Biochemist: The target is a VRR-NUC domain-containing protein from the Parcubacteria group, a domain family associated with nucleases. The binder is an 85-residue minibinder. Here are the two chains.
Target sequence: MPIPRIKTTKAIVPSEDNECMALANYLRLKGLRFSHIAQETPAGSYQFGVWKPAYKTLKRNKEMGVNQGVPDYIVMIERKGTEKAGPRNNILLFIEMKRELGGKVSTEQSEWINALNKVFGVVAVVCCGFEEAKNFIDAYVK
Starting binder: SFEVDFEGLSESDQRRVRRALQSVIIHIRIVLGEEGDELVELVRQGMMSLEEFEEQLKKRKVKKVVAKAFMKFYAYFKEVVEEAQ

In silico complex, binder last:
Amino acid sequence: MPIPRIKTTKAIVPSEDNECMALANYLRLKGLRFSHIAQETPAGSYQFGVWKPAYKTLKRNKEMGVNQGVPDYIVMIERKGTEKAGPRNNILLFIEMKRELGGKVSTEQSEWINALNKVFGVVAVVCCGFEEAKNFIDAYVK
Amino acid sequence: SFEVDFEGLSESDQRRVRRALQSVIIHIRIVLGEEGDELVELVRQGMMSLEEFEEQLKKRKVKKVVAKAFMKFYAYFKEVVEEAQ
């Protein structure tokens, strides 16, 4: 069976959500421990054509310490400890996902990433598109 | 410069410098394995500029997204050394 060529839809750049879903599928395929870190609070809902703000949810989330800028994904790279690396050399990867083109990193996101990169055993990066995220993951997975 | 007397630093500064250095080293060893041993030694010497470190990553064909992370680690290490002086 011949390997089909990858068809790209002309002039369409995948959404950030589509890139994240592709990444999540890849992480599942690799059997890695990971999670998407949800940071958005529903702003409200329509009821009978009237916008109803979710004030209780917004207040509760703020009181629970929901903050802006945390990267989209946390991924655990678990090491078996048979190499020169010291014992308990698990690595935490944090990935902020952006569209392949046009994605912007907020000040809060940049501050989180910089702070995370100062923690021993942690790597935080921005990845523009699934392929960049895959390449990043592959560098840490043998 | 990393040639500044490391043992003359406070214990707090020595710990910070050691942690920043270890972060660079462990990630080099994870990504490059034994092929990174020479680069680890160059990093321990602390003499490379950011530009020289970047050239070492290019020489070893470290992928772009990984190299960006290493540049942040190395820049932080250099910053910690500067602050300790």
């Amino acid at each position: 069976m011949p390997i089909p060529r990858i068809k790209t839809t002309k002039a369409i750049v995948p959404s950030e959500d589509n890139e994240c879903m592709a990444l999540a599928n890849y992480l599942r395929l690799k059997g890695l421990r990971f999670s998407h870190i949800a940071q958005e609070t529903p702003a409200g809902s329509y009821q009978f054509g009237v916008w109803k703000p979710a004030y209780k949810t917004l207040k509760r989330n703020k009181e629970m310490g929901v903050n802006q800028g945390v990267p989209d994904y946390i991924v655990m790279i678990e090491r078996k400890g048979t190499e020169k690396a010291g014992p308990r050399n698990n690595i935490l990867l944090f990935i902020e996902m952006k569209r392949e083109l046009g994605g912007k990193v907020s000040t809060e996101q940049s501050e989180w990433i910089n702070a995370l990169n100062k923690v021993f055993g942690v790597v935080a990066v921005v990845c523009c598109g699934f392929e960049e995220a895959k390449n990043f993951i592959d560098a840490y997975v043998k | 410069s990393f040639e500044v007397d490391f043992e003359g630093l406070s214990e707090s500064d020595q710990r910070r410098v050691r942690r920043a250095l270890q972060s660079v080293i462990i990630h080099i060893r994870i990504v490059l394995g034994e092929e990174g041993d020479e680069l680890v030694e160059l990093v321990r010497q602390g003499m490379m500029s950011l530009e020289e470190f970047e050239e070492q990553l290019k020489k070893r064909k470290v992928k772009k997204v990984v190299a960006k992370a290493f540049m942040k680690f190395y820049a932080y290490f250099k910053e910690v050394v500067e602050e300790a002086q």
Where does the binder sit, and how far can we trust what follows?

Structural biologist: The site combines two target helices (I113 to K118 and E132 to Y140), strand residues I91 and V122 to C127, and loop residues R79, K84, F120 and G121. Binder helix 1 places Q22 and I26 on the target's F120, H27 on V123 and Y140, I30 on R79, I91 and Y140, and V31 on Y140. Binder helix 4 adds V65, K72, F73 and Y76, while D37 forms a salt bridge with the target's K84. Structures and outcomes here are all computed; no measured affinity supports any of them.

Biochemist: The first round pairs Q22R with A69E. In the baseline, Q22 packs against the target's F120, and A69 lightly touches V123 and V125. What does adding charge at both places do?

Structural biologist: The pair is predicted to be very harmful, so the baseline stays. The model no longer settles on a placement for the binder, which leaves no new contacts to read. One plausible reason is that E69 puts a charge beside two valines, but the round cannot separate the two mutations.

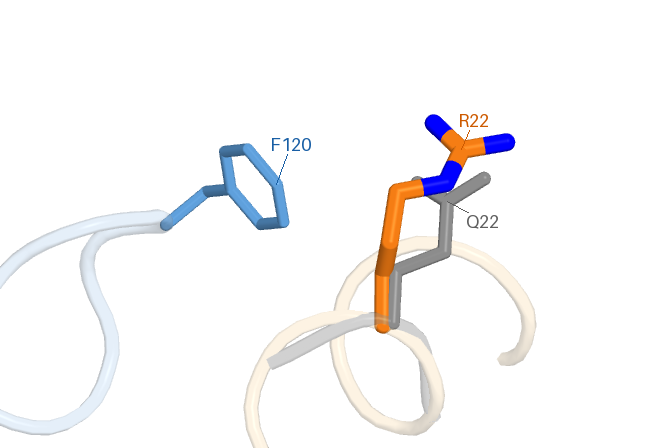
Close-up of Q22R laid onto the earlier design's pose, with the old side chain in gray, the new one in orange and the target's F120 in blue. Each close-up shows one of several predicted models, with close polar atoms joined by dashes; the discussion ignores those that don't recur across predictions.

Biochemist: Next come R19F and I30L, both on helix 1. R19 only grazes the target's F120, while I30 packs on R79, I91 and Y140. Is leucine a fair stand-in for isoleucine here?

Structural biologist: Not in this combination: it underperforms in silico by a wide margin, and the baseline is kept. The binder's position becomes uncertain again. Leucine and isoleucine are similar in size and greasiness, so the contacts don't explain the size of the drop, and R19F may share the blame.

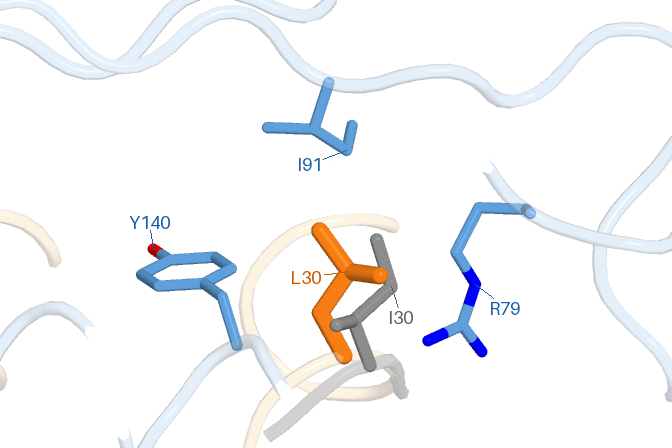
Close-up of I30L laid onto the earlier design's pose, with the target's R79, I91 and Y140.

Biochemist: The third round tries V31L and K63E. V31 packs on the target's Y140, and K63, in the loop before helix 4, packs on N135. How does the site take a longer side chain and a reversed charge?

Structural biologist: The modelled interface deteriorates badly, with no dependable placement, so neither mutation is carried forward. The target's D138 lies in the region near K63, so a negative charge there may be unwelcome. That is an inference, and V31L could matter as much.

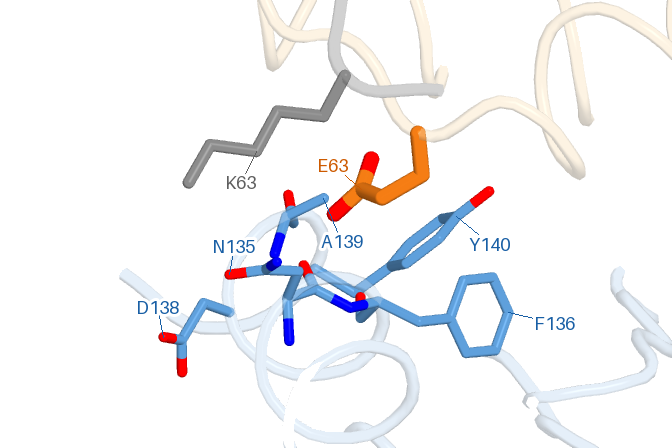
Close-up of K63E laid onto the earlier design's pose, with the target's N135, F136, D138, A139 and Y140.

Biochemist: V31 changes again, this time as V31F, together with K72L. V31 still packs on the target's Y140, and K72 hydrogen-bonds to N114. Could an aromatic ring suit Y140?

Structural biologist: The pair is predicted to impair binding severely, and the baseline remains. The model gives no reliable pose to inspect. Phenylalanine is much bulkier than valine and may not fit, while leucine cannot replace the lysine's hydrogen bond; either could contribute.

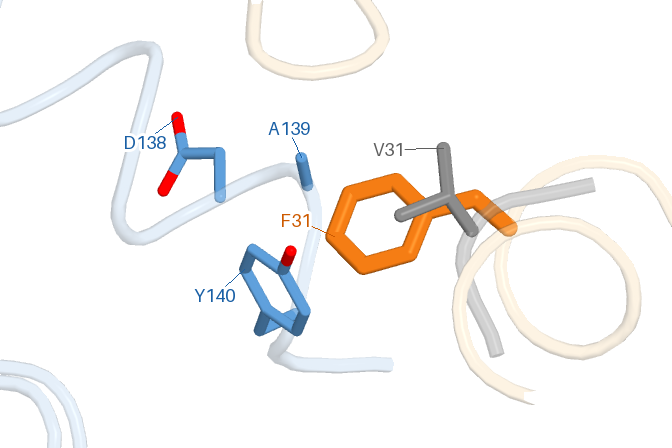
Close-up of V31F laid onto the earlier design's pose, with the target's D138, A139 and Y140.

Biochemist: Now Q22Y and F70T. Q22 packs on the target's F120, and F70 on helix 4 lightly touches Y140. Does tyrosine opposite F120 pay off?

Structural biologist: No, this round is predicted to be strongly harmful, and the baseline is unchanged. The binder's placement is again unsettled, so any ring-on-ring contact with F120 can't be confirmed. Tyrosine's bulk is one possible problem; the loss of a large greasy side chain at position 70 is another.

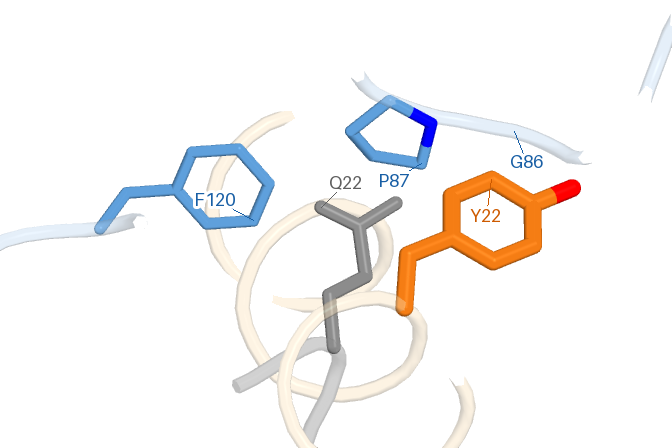
Close-up of Q22Y, with the target's G86, P87 and F120.

Biochemist: The next pair is R19E and I26L. R19 grazes the target's F120, and I26 packs on it. One mutation reverses a charge; the other keeps a greasy side chain but changes its shape.

Structural biologist: Together they outperform the baseline in silico by a large margin, so E19 and L26 are carried forward. L26 now packs on the target's I91 as well as F120, while E19 still only grazes F120. V31 gains A139, and Q22 loosens its hold on F120. The wider greasy contact of L26 is a likely contributor, though R19E came with it and can't be ruled out.

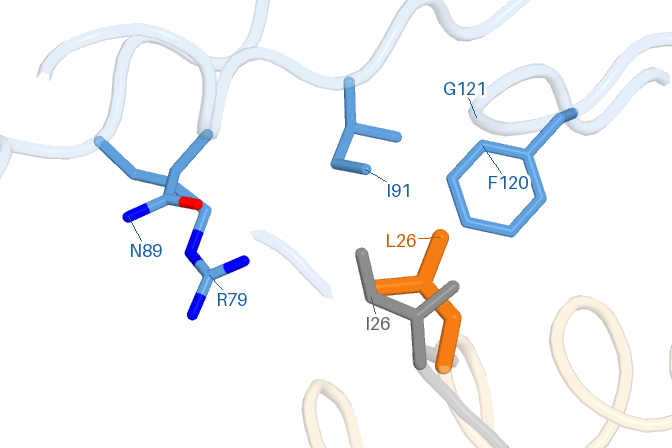
Close-up of I26L, with the target's R79, N89, I91, F120 and G121.

Biochemist: From that new baseline, L26V is tried with K72H. L26 packs on the target's I91 and F120, and K72 hydrogen-bonds to N114. Is a smaller greasy residue enough?

Structural biologist: The pair is predicted to be very harmful, and the baseline with E19 and L26 stays. V26 keeps F120 but loses I91, and H72 packs on N117 in place of the hydrogen bond to N114. Q22 regains F120 and H27 reaches I91, yet neither gain rescues the design. Valine's shorter reach is a reasonable suspect, with K72H as a possible accomplice.

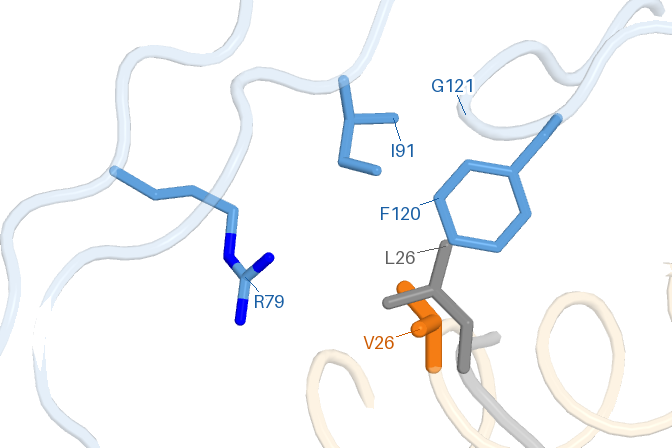
Close-up of L26V, with the target's R79, I91, F120 and G121.

Biochemist: Here the mutations are S49T and F70M. S49 sits in a loop with no steady contact to the target, and F70 lightly touches Y140. Can methionine take over from the ring?

Structural biologist: This round underperforms in silico, clearly though less drastically than many others, and the baseline holds. M70 loses the light touch on Y140, and T49 still contacts nothing steadily. V66 gains the target's A139 while V65 gives up V125. The lost touch at position 70 looks too small to explain the result with any certainty.

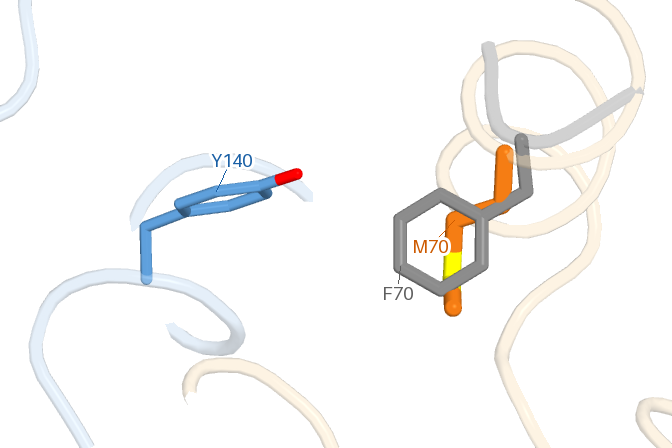
Close-up of F70M, with the target's Y140.

Biochemist: L26K and I30E place opposite charges one helical turn apart. L26 packs on the target's I91 and F120; I30 packs on R79, I91 and Y140. Might E30 find R79?

Structural biologist: The modelled interface deteriorates heavily, and the baseline is kept. No trustworthy pose emerges, so a pairing with R79 can't be claimed. Both mutations put charge where greasy side chains met I91, which probably costs more than it returns.

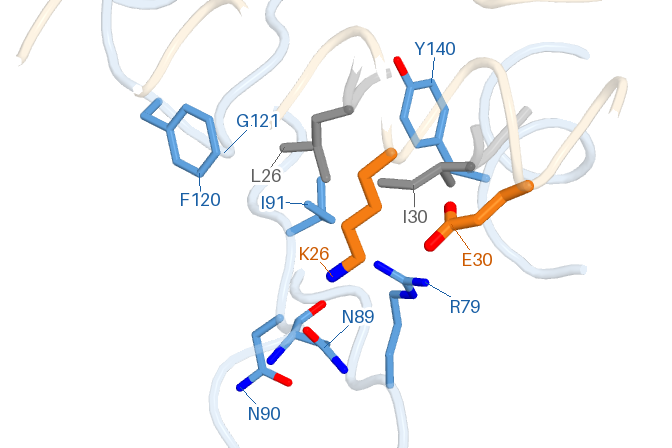
Close-up of I30E and L26K laid onto the earlier design's pose, with the target's R79, N89, N90, I91, F120, G121 and Y140.

Biochemist: The next round combines Q22E with F70L. In the current baseline, Q22 only grazes the target's F120, and F70 only grazes Y140. One gains a negative charge, the other loses its ring.

Structural biologist: The pair is predicted to be helpful, a plain improvement, so E22 and L70 join E19 and L26 in the baseline. Both new residues still make only light contact with their old neighbours. Elsewhere, D37 regains its salt bridge with the target's K84, V66 packs on A139 and A69 on F136, while V65 loses V125. The target's R88 is near position 22, so a negative charge may suit that area, but no salt bridge is seen and F70L may deserve some credit.

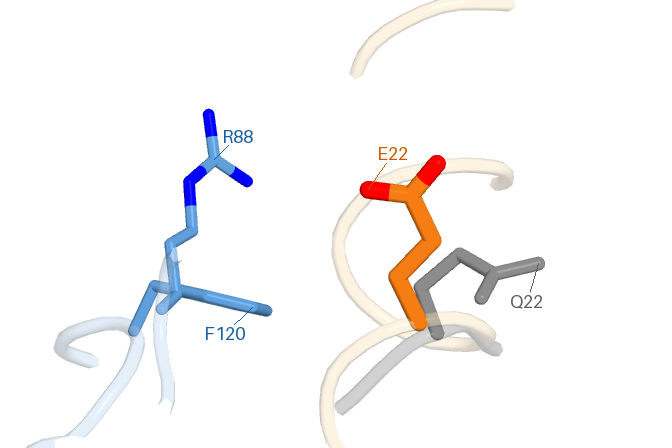
Close-up of Q22E, with the target's R88 and F120.

Biochemist: With that baseline, S23N and F73K are tested. S23 packs on the target's F120, and F73 packs on N117 and V123. Can a lysine replace a buried-looking ring?

Structural biologist: Apparently so: the pair is predicted to be harmless, neither better nor worse, and the baseline is not replaced. N23 keeps F120 and adds a hydrogen bond to the backbone of G121. K73 keeps V123 and hydrogen-bonds to the backbone of N117 and V122. These polar contacts may offset the lost ring and A69's lost contact with F136.

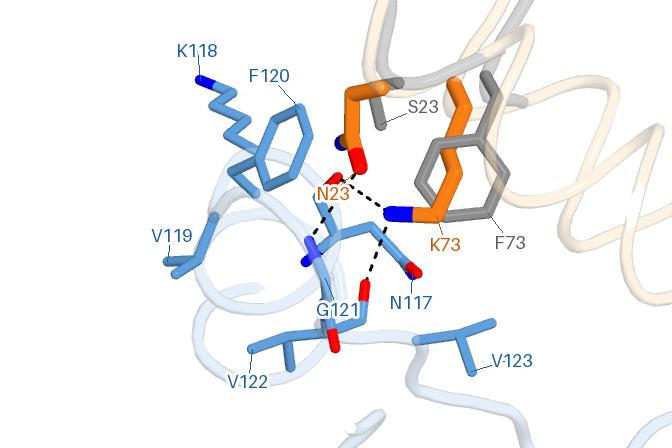
Close-up of F73K and S23N, with the target's N117, K118, V119, F120, G121, V122 and V123.

Biochemist: F73K returns, now beside K72I. K72 lightly touches the target's I113, N114 and N117, while F73 packs on N117 and V123. Does it matter that the lysine effectively moves along by one?

Structural biologist: Hardly: binding is predicted to stay about level, so the baseline remains. I72 packs on N117, and K73 hydrogen-bonds to the backbone of N117, V119 and V122. V65 and K63 gain contacts with N135, while V66 and A69 let go of F136. Lysine's ability to hydrogen-bond probably compensates for the missing ring.

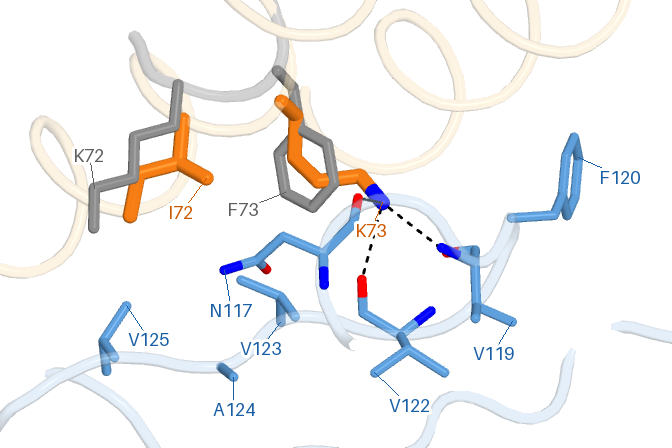
Close-up of F73K and K72I, with the target's N117, V119, F120, V122, V123, A124 and V125.

Biochemist: Next are D37E and V66Y. D37 forms the salt bridge with the target's K84, and V66 packs on F136 and A139. The first keeps its charge; the second grows considerably.

Structural biologist: The round is predicted to be highly harmful, and the baseline stands. The binder's placement becomes unclear, so the fate of the salt bridge is unknown. Tyrosine's size beside F136 and A139 is the likelier difficulty, although D37E was not tested alone.

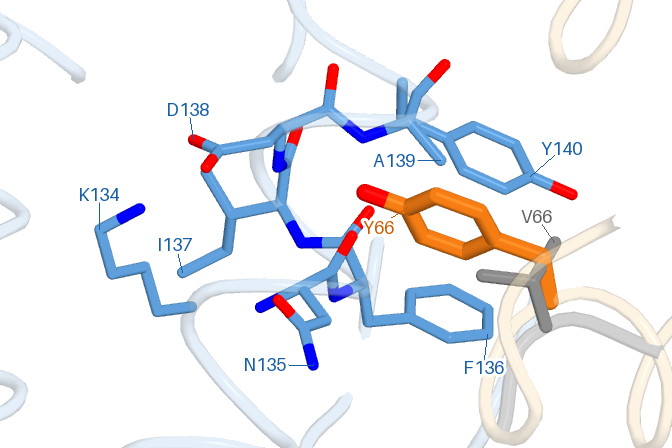
Close-up of V66Y laid onto the earlier design's pose, with the target's K134, N135, F136, I137, D138, A139 and Y140.

Biochemist: R29S and V65P come next. R29 only brushes the target's K84, and V65, near the start of helix 4, packs on E132 and F136. What does proline do there?

Structural biologist: The pair is predicted to impair binding, a plain loss, and the baseline is retained. P65 keeps E132 but drops F136, and S29 has no steady contact. The lost greasy contact with F136 is a sensible explanation, with R29S as a minor unknown.

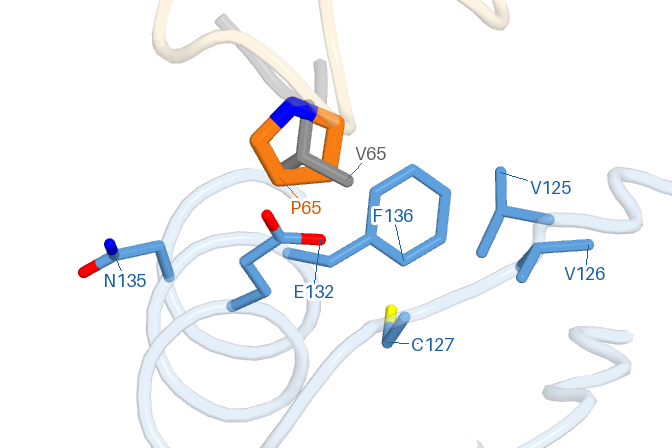
Close-up of V65P, with the target's V125, V126, C127, E132, N135 and F136.

Biochemist: Now E22K and L70F. E22 grazes the target's F120 and L70 grazes Y140. This flips the charge at 22 and restores the original ring at 70.

Structural biologist: It underperforms in silico by a wide margin, so E22 and L70 stay. Curiously, K22 packs more firmly on F120, F70 still grazes Y140, and V65 gains V125. Against that, S23 loses F120, V66 loses A139 and A69 loses F136. A positive charge near the target's R88 may be unfavorable, though L70F shares the round.

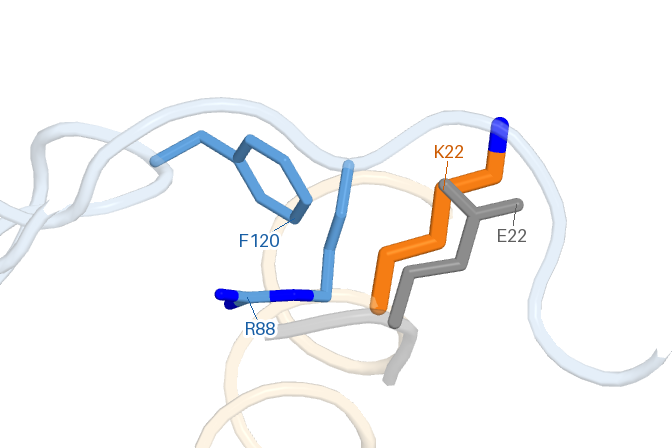
Close-up of E22K, with the target's R88 and F120.

Biochemist: V65L is paired with K72A. V65 packs on the target's E132 and F136, and K72 lightly touches I113, N114 and N117. One side chain grows while the other is nearly removed.

Structural biologist: The effect is predicted to be neutral, and the baseline carries on unchanged. L65 holds F136 and picks up V125 in place of E132. A72 touches nothing steadily, and V66 loses A139. Leucine is also greasy, which may be why position 65 accepts it.

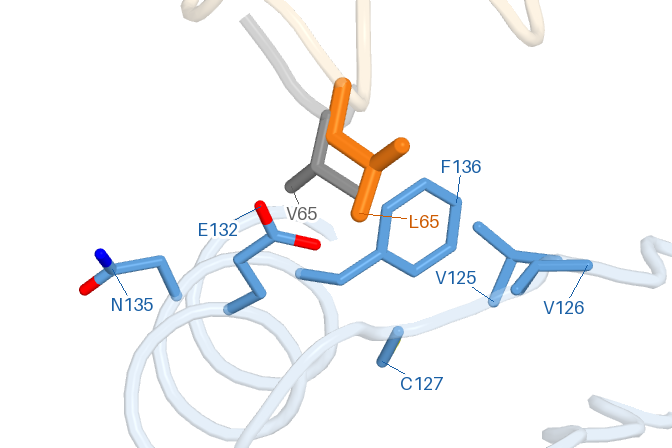
Close-up of V65L, with the target's V125, V126, C127, E132, N135 and F136.

Biochemist: L26F and L70Y bring two aromatic rings. L26 packs on the target's I91 and F120, and L70 grazes Y140. Would a ring at 26 fill the space better?

Structural biologist: The modelled interface deteriorates sharply, and the baseline is kept. No firm pose is available, so the ring's contacts stay unknown. Phenylalanine may simply be too large between I91 and F120, but L70Y could also contribute.

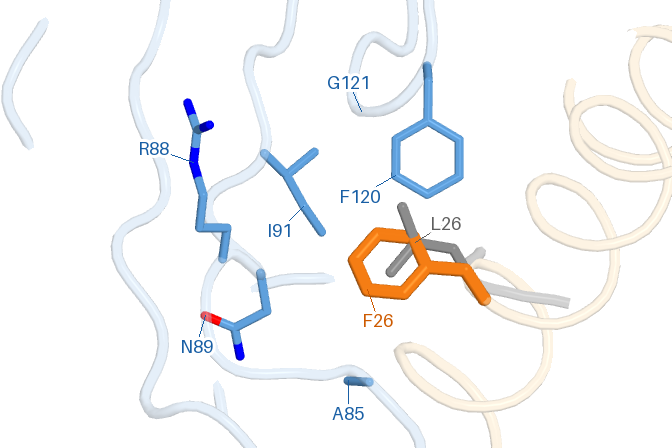
Close-up of L26F, with the target's A85, R88, N89, I91, F120 and G121.

Biochemist: S23N appears again, with H27P. S23 packs on the target's F120, while H27 packs on V123 and Y140 and hydrogen-bonds to Y140. What happens with proline in mid-helix?

Structural biologist: The pair is predicted to be severely harmful, and the baseline does not move. The model cannot place the binder reliably. S23N was harmless alongside F73K, so suspicion falls on H27P: proline generally disrupts helices and cannot supply histidine's side-chain hydrogen bond.

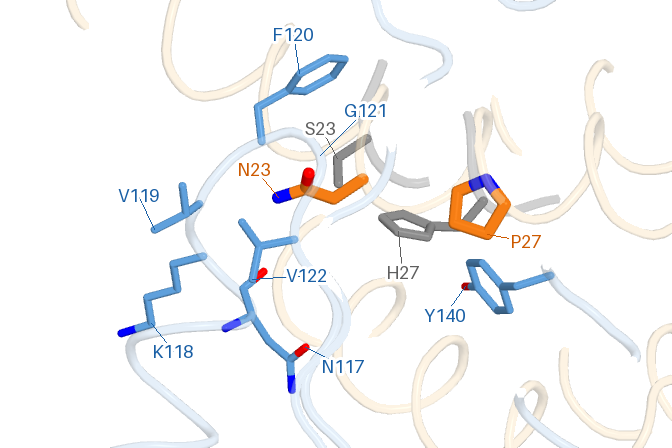
Close-up of H27P and S23N laid onto the earlier design's pose, with the target's N117, K118, V119, F120, G121, V122 and Y140.

Biochemist: H27F keeps a ring at that position, and E34D shortens an acidic side chain that lightly touches the target's K84. H27 still packs on V123 and Y140 and hydrogen-bonds to Y140.

Structural biologist: Binding is predicted to be greatly impaired, so the baseline survives. The pose is lost here too. Phenylalanine can pack but cannot make the side-chain hydrogen bond to Y140, a likely reason, with E34D's share unresolved.

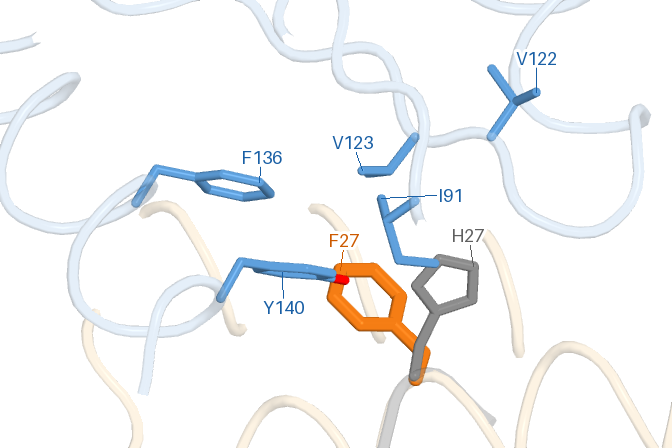
Close-up of H27F laid onto the earlier design's pose, with the target's I91, V122, V123, F136 and Y140.

Biochemist: So which design stands at the end?

Structural biologist: The one carrying R19E, Q22E, I26L and F70L. It is predicted to bind far better than the starting design, with a confidently modelled interface.
Final binder: SFEVDFEGLSESDQRRVREALESVILHIRIVLGEEGDELVELVRQGMMSLEEFEEQLKKRKVKKVVAKALMKFYAYFKEVVEEAQ

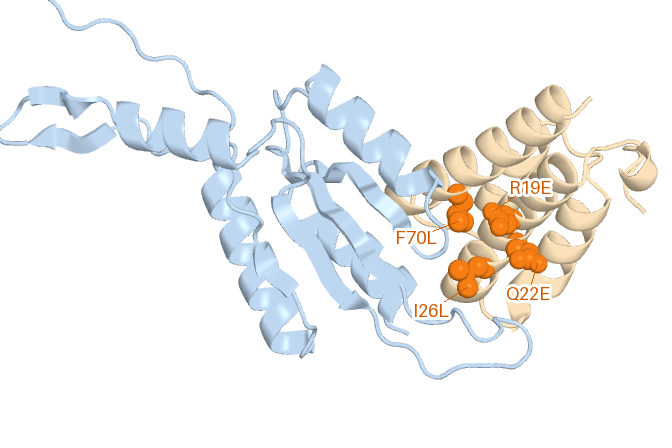
The whole final complex, with the target in pale blue, the binder in pale orange and the side chains that differ from the start as orange spheres.

Biochemist: What does this target want from a binder?

Structural biologist: The predictions favor a greasy, closely fitted helix 1. Position 26 wants leucine against the target's I91 and F120; valine, lysine and phenylalanine all appear in strongly harmful rounds. Isoleucine at 30 and valine at 31 are best left alone, since even leucine at either place coincides with a large loss. Position 27 wants histidine, which both packs and hydrogen-bonds to Y140.

Charge matters at the edges. Glutamate at 19 and 22 came in with the improvements, while arginine or lysine at 22 appeared in harmful rounds. Keep D37 for K84 and K63 beside N135.

On helix 4, position 65 accepts valine or leucine but probably not proline. Valine at 66 and alanine at 69 suit the F136 area; avoid tyrosine at 66 and glutamate at 69. Leucine at 70 arrived with Q22E, so its own value is unproven. Positions 72 and 73 are more forgiving: isoleucine or alanine at 72, and lysine at 73, were harmless in the later baseline. Y76 packs on K118 but was never varied.

Most mutations came in pairs, so these are leanings to test one at a time.